# Mutations in a minibinder against a Flavobacteriales monooxygenase

The target is an antibiotic biosynthesis monooxygenase from Flavobacteriales.

Target sequence: MIVRIVKLMISKEKTNDFCLFFNTKKKQIEEFKGCVKVELLQDTKEPNLYFTYSHWEDEESLDNYRNSVFFKNVWNNTKLYFCGKPEAWSLNKTTSE

Starting binder sequence: GIEFTDEEFDAIYDGYLIDVSLSDEAVRRKFAKMARKLTPESARRLARLQAELLRERERRRNQ

Folding the sequences together gives this model.
Amino acid sequence: MIVRIVKLMISKEKTNDFCLFFNTKKKQIEEFKGCVKVELLQDTKEPNLYFTYSHWEDEESLDNYRNSVFFKNVWNNTKLYFCGKPEAWSLNKTTSE
Amino acid sequence: GIEFTDEEFDAIYDGYLIDVSLSDEAVRRKFAKMARKLTPESARRLARLQAELLRERERRRNQ
């Protein structure tokens, strides 16, 4: 299980449009082979700080998505909303309880 | 072979630049896998993109 987290800094005047845009893509992302779940999260205090939080069965599944024409198109559109540099992590899920 | 658009190259650059959990070796392996499917022109452009990407990743680590 791979957990992918992407930190996104979204222009305050564009946050509503960004959320609508993400909602149009969420189901399509979840339809990729090996995608388990995708969520958009907002910081409780900083209104322009967002995270995408997704679960992938394995690294190959995430790579197939990340290299896809669909991801490339999503990212090019997502960049239009940025007010700061994004960062991403591809993480192993631990088995702790 | 596959030919990437400018927008696709930009997305690839940003996607691998922002992922702070990937090693440079992992990036090289993933780029090699992509290059095998590309036209010669796109593969050469991907190789240049990789060199630029790895230099920028190194600069960010040293800041």

All structures and binding effects described here are inferred by computation, not observed in experiments.

## p.Glu8Ser and p.Asp19Phe

The binder mutant combining p.Glu8Ser and p.Asp19Phe is expected to be a much weaker binder than the starting design. Originally, Glu8 in the first helix rests against target Lys72, while the loop residue Asp19 forms salt bridges with target Arg4 and Arg66 and a hydrogen bond with Ser90. Both mutations remove a negative charge facing basic residues, so either could be responsible. The mutant cannot be docked reliably and is set aside.

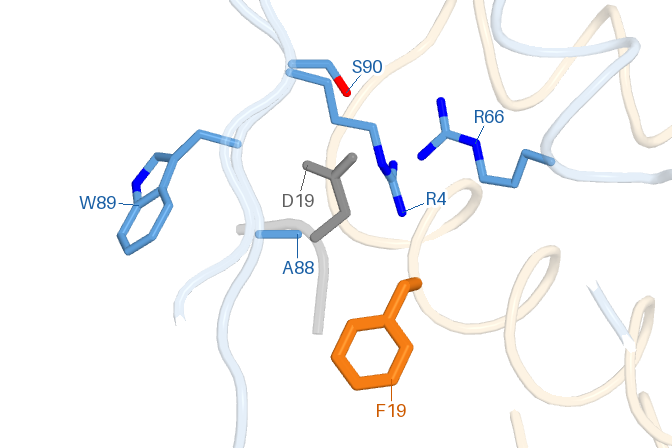
Binder p.Asp19Phe overlaid on the earlier pose near target Arg4, Arg66 and Ser90, with the old side chain gray, the new one orange and target residues blue. Only one of the repeated predictions is pictured each time, with dashes for its possible hydrogen bonds; some don't hold up in repeat predictions, and the text doesn't count them.

## p.Ala11Gly and p.Lys30Arg

Together, p.Ala11Gly and p.Lys30Arg are strongly disfavored by the calculation. Binder Ala11 lies against target Lys72 and Trp75, and Lys30, in the second helix, pairs with target Glu59 and Asp63. Glycine removes a methyl group and tends to loosen helices, while arginine brings a larger cation near target Arg66. The mutant's placement is uncertain, and the two effects cannot be separated.

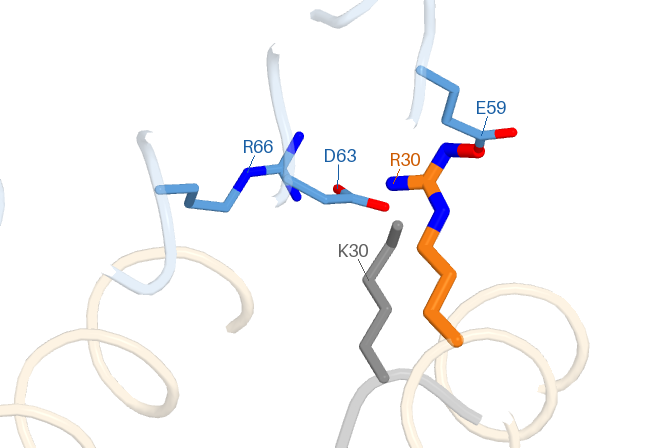
Binder p.Lys30Arg with target Glu59, Asp63 and Arg66.

## p.Phe4Trp and p.Val20Lys

The pair p.Phe4Trp and p.Val20Lys is expected to enhance affinity. Binder Trp4 meets target Lys72 as phenylalanine did, with a broader ring. Lys20 preserves valine's backbone hydrogen bonding to target Ala88 and its contact with Trp89, and also reaches the acidic Glu87. Binder Gly15 gains a backbone hydrogen bond to target Arg66, although Ala11 loses contact with target Trp75 and Lys30 no longer nestles against target Asp63. Either mutation may supply the benefit, and both are carried forward in the best design so far.

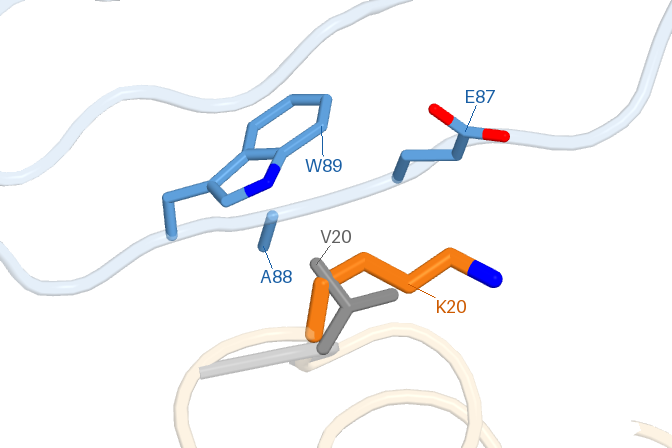
Binder p.Val20Lys with target Glu87, Ala88 and Trp89.

## p.Ile18Gly and p.Lys20Pro

A large reduction in affinity is predicted for p.Ile18Gly with p.Lys20Pro. Binder Ile18 fits against target Trp75, Pro86, Glu87 and Ala88, and both it and Lys20 bond to the backbone of Ala88, in a target strand. Glycine gives up the hydrophobic side chain, and proline lacks a backbone NH to donate. Either could undo this pairing, though no dependable complex emerges to show how.

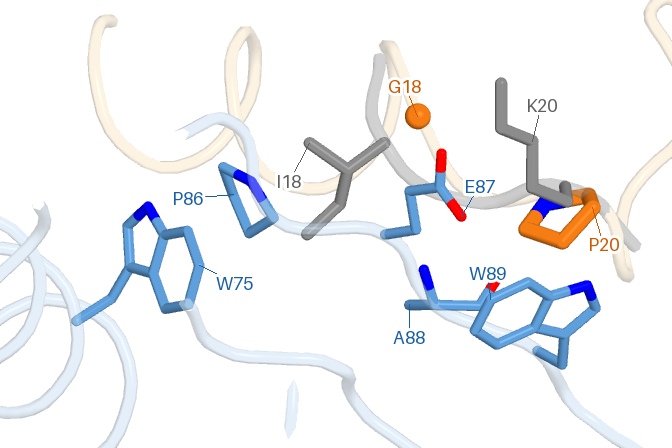
Binder p.Ile18Gly and p.Lys20Pro overlaid on the earlier pose near target Trp75, Pro86, Ala88 and Trp89.

## p.Ile12Trp

The p.Ile12Trp mutant is expected to be a far weaker binder, and its position on the target is unresolved. Ile12, in the binder's first helix, sits against target Lys72. A rigid indole is probably too bulky for the space that isoleucine occupies.

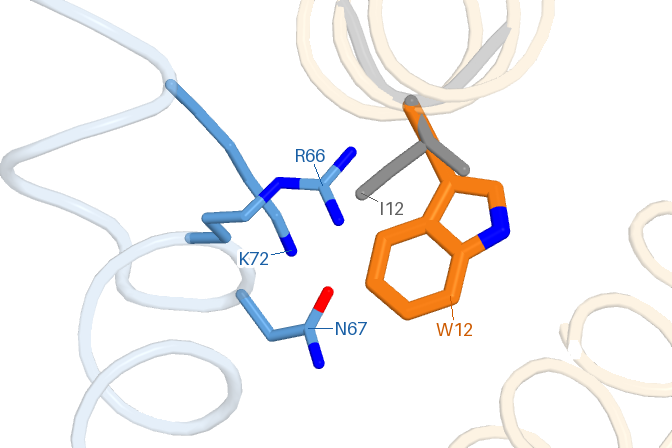
Binder p.Ile12Trp overlaid on the earlier pose near target Arg66, Asn67 and Lys72.

## p.Ile18Arg

The calculation heavily disfavors p.Ile18Arg and finds no convincing arrangement for it. Arginine would put a long, charged side chain where isoleucine covers target Trp75 and Pro86. This patch appears to prefer a compact hydrophobic partner.

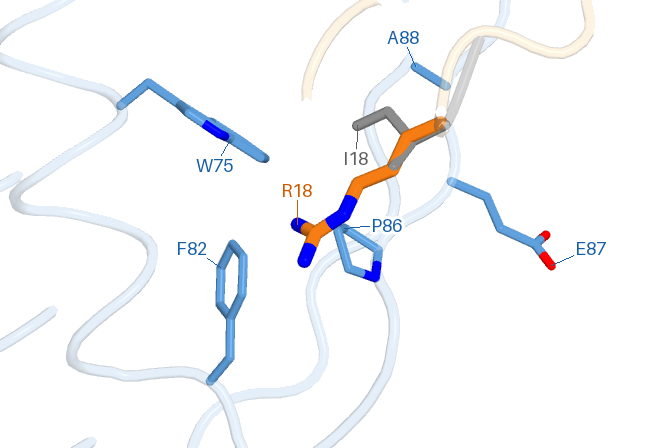
Binder p.Ile18Arg overlaid on the earlier pose near target Trp75, Phe82 and Pro86.

## p.Glu8Asn

On its own, p.Glu8Asn is expected to reduce affinity sharply. Asparagine, like the serine tried earlier, is shorter than glutamate and neutral. Neither yields a trustworthy model, which suggests that reach, negative charge or both matter opposite target Lys72.

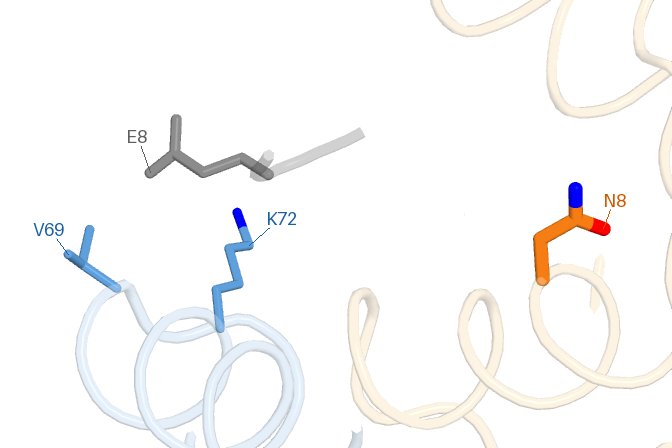
Binder p.Glu8Asn overlaid on the earlier pose near target Val69 and Lys72.

## p.Ile18Thr and p.Lys20Tyr

With p.Ile18Thr and p.Lys20Tyr, the design is expected to be a weaker binder. Both residues retain their backbone bonds to target Ala88. Tyr20 still lies against target Glu87 and Trp89 and hydrogen-bonds to Glu87, but the smaller, more polar Thr18 keeps only Pro86 among isoleucine's packing partners. Lost hydrophobic cover may explain the decline, as may the lost charge at position 20. Added contacts from binder Lys30 to target Asp63 and binder Arg60 to target Lys85 do not compensate.

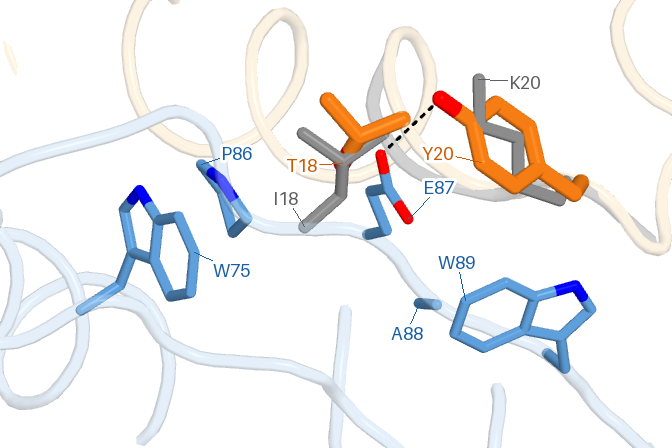
Binder p.Ile18Thr and p.Lys20Tyr with target Trp75, Pro86, Glu87 and Trp89.

## p.Asp10Gln and p.Ser21Ile

Combining p.Asp10Gln and p.Ser21Ile is expected to reduce affinity greatly. Binder Asp10 only grazes target Lys79, whereas Ser21 lies against target Trp89 and hydrogen-bonds to the backbone of Ser90. Glutamine removes a charge, and isoleucine replaces a small hydroxyl-bearing side chain with a branched hydrocarbon. Without a credible docked structure, the cause remains open.

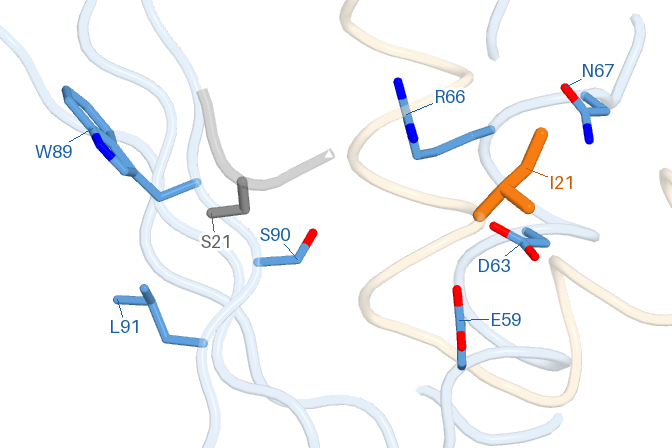
Binder p.Ser21Ile overlaid on the earlier pose near target Trp89, Ser90 and Leu91.

## p.Asp10Glu

The mutation p.Asp10Glu is strongly favored by the calculation. Glutamate keeps the charge and adds a methylene, apparently just enough to turn a marginal contact with target Lys79 into a salt bridge. Binder Lys30 also settles back against target Asp63. This mutant, carrying Trp4, Glu10 and Lys20, becomes the best design so far.

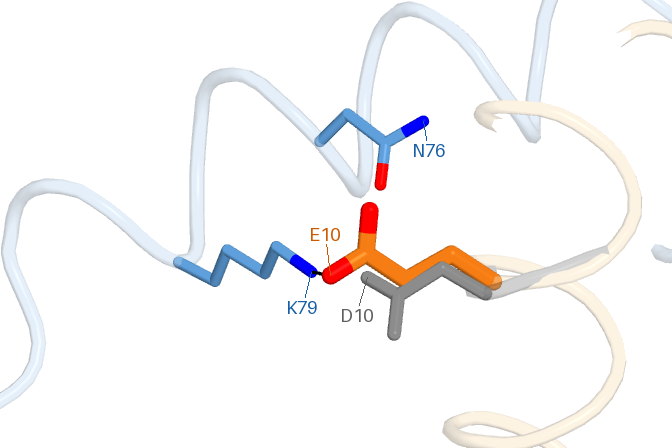
Binder p.Asp10Glu with target Asn76 and Lys79.

## p.Glu7Gly and p.Ala26Gln

The mutant with p.Glu7Gly and p.Ala26Gln is expected to be a weaker binder. Gly7 keeps the backbone hydrogen bond to target Asn76, and position 26, in the second helix, makes no lasting target contact before or after. The losses lie elsewhere: binder Ile12 and Tyr16 disengage from target Asn67, and binder Asp14 loses its hydrogen bond to target Trp75. Glycine may loosen the first helix, which carries these binder residues.

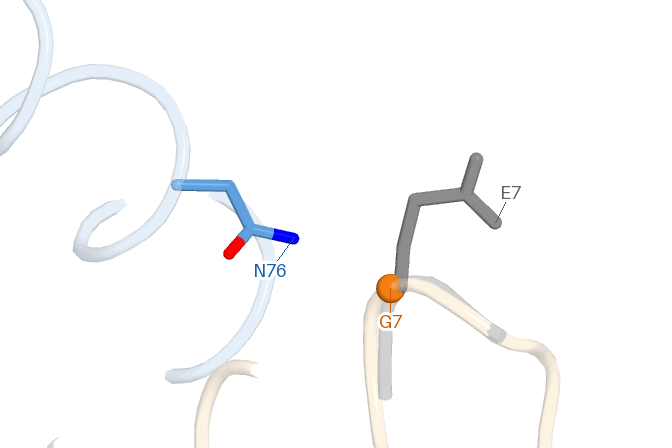
Binder p.Glu7Gly with target Asn76.

## p.Glu7Gly and p.Glu10Asp

Pairing p.Glu7Gly with p.Glu10Asp is expected to reduce affinity severely, and the binding geometry becomes uncertain. Aspartate shortens the side chain that bridges to target Lys79. Both replacements are also poorer helix formers than glutamate, so the first helix may suffer as well.

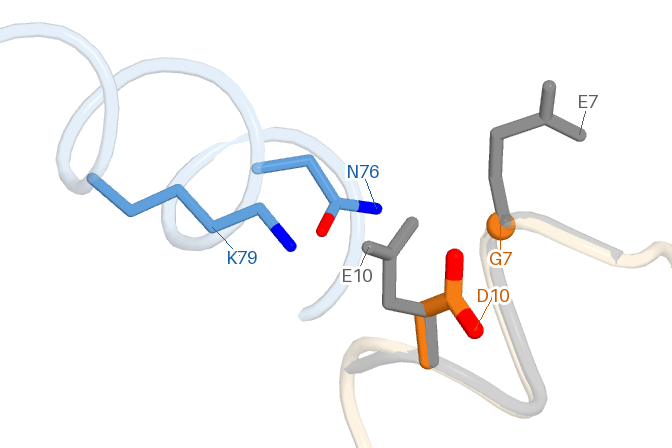
Binder p.Glu10Asp and p.Glu7Gly overlaid on the earlier pose near target Asn76 and Lys79.

## p.Glu10Asp and p.Ala26Gln

The calculation also strongly disfavors p.Glu10Asp with p.Ala26Gln. Neither new residue engages the target steadily, and the position 10 bridge to target Lys79 disappears. Binder Asp14 loses its hydrogen bond to target Trp75, Tyr16 its contact with target Arg66, and Lys20 its salt bridge with target Glu87. The result fits the earlier advantage of glutamate over aspartate, though Gln26 may contribute.

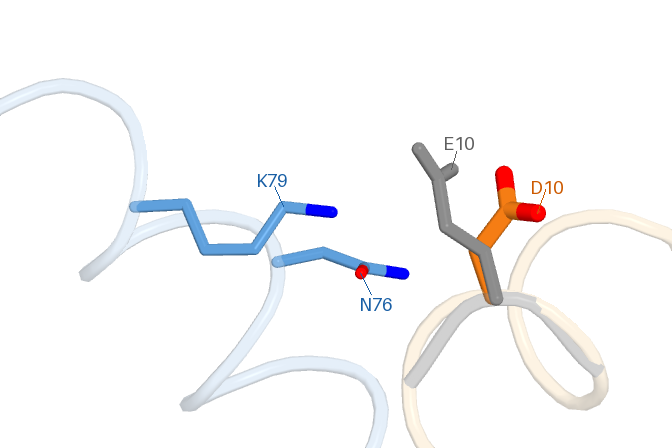
Binder p.Glu10Asp with target Asn76 and Lys79.

## p.Leu22Gln

A much weaker binder is expected from p.Leu22Gln. The loop residue Leu22 merely brushes target Arg66, and glutamine makes no persistent contact, while binder Ile12 and Tyr16 lose their hold on target Asn67. So faint a direct contact hardly explains the large penalty. Leucine may instead support the shape of the binder's loop.

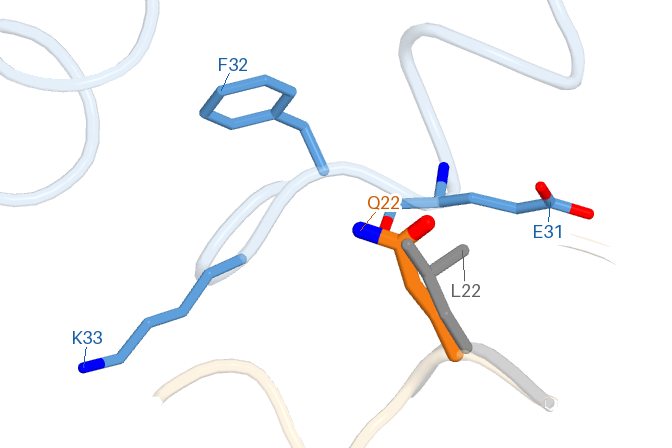
Binder p.Leu22Gln near target Glu31, Phe32 and Lys33, with the previous binder overlaid on the new pose.

## p.Trp4Phe and p.Asp14His

The combination of p.Trp4Phe and p.Asp14His is expected to reduce affinity substantially, leaving no well-defined complex. Phenylalanine restores the smaller starting ring beside target Lys72. Histidine removes the carboxylate with which binder Asp14 bridges to target Lys79 and accepts a hydrogen bond from Trp75. That loss is a plausible cause, but neither mutation is tested alone.

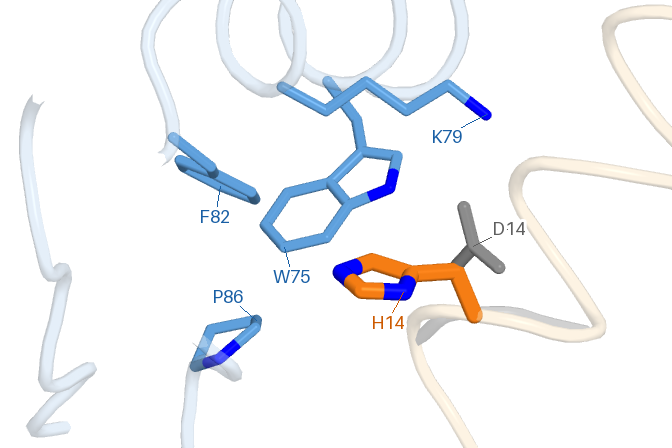
Binder p.Asp14His overlaid on the earlier pose near target Trp75, Lys79 and Phe82.

## p.Glu7Gly

Alone, p.Glu7Gly is strongly disfavored by the calculation, which cannot place the mutant with any assurance. Binder Glu7 bonds to target Asn76 through its backbone, so glycine's flexibility is a likelier cause than a lost side-chain contact. The contacts do not explain why the penalty is milder when Gln26 is present.

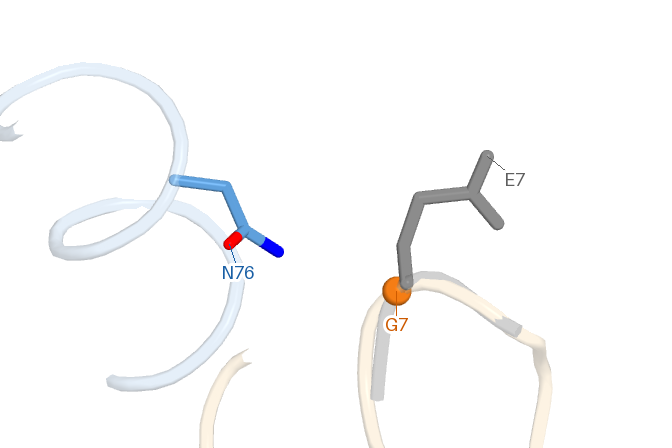
Binder p.Glu7Gly overlaid on the earlier pose near target Asn76.

## What the target wants from a binder

The best design overall carries p.Phe4Trp, p.Asp10Glu and p.Val20Lys, and is expected to be a much stronger binder than the starting design.

Final binder sequence: GIEWTDEEFEAIYDGYLIDKSLSDEAVRRKFAKMARKLTPESARRLARLQAELLRERERRRNQ

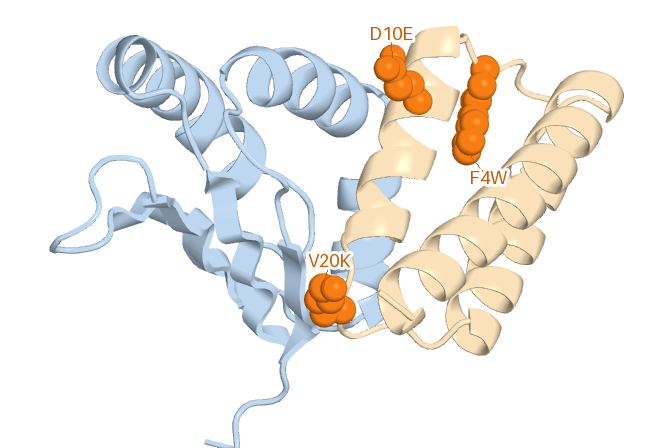
The final complex, with the target pale blue, the binder pale orange and the mutated side chains as orange spheres.

The predictions favor an acidic first helix against the target's lysines: binder Glu8 pairs with Lys72, and Glu10 and Asp14 pair with Lys79. Length matters at position 10, where glutamate outperforms aspartate. Binder Trp4, Ala11 and Ile12 supply nonpolar surface around target Lys72, and Tyr16 engages target Arg66 and Asn67.

Along the target strand, the models favor hydrophobic Ile18 against target Trp75 and Pro86, backbone bonding from positions 18 and 20 to target Ala88, and a small polar Ser21 beside target Ser90. Complementary charges complete the interface, with binder Asp19 facing Arg4 and Arg66, Lys20 facing Glu87, and Lys30 facing Glu59 and Asp63.

The clearest changes to avoid, each disfavored alone, are glycine at binder position 7, asparagine at 8, tryptophan at 12, arginine at 18 and glutamine at 22. The preferences at positions 4, 11, 14, 19, 20, 21 and 30 are less certain because they rest on paired mutations.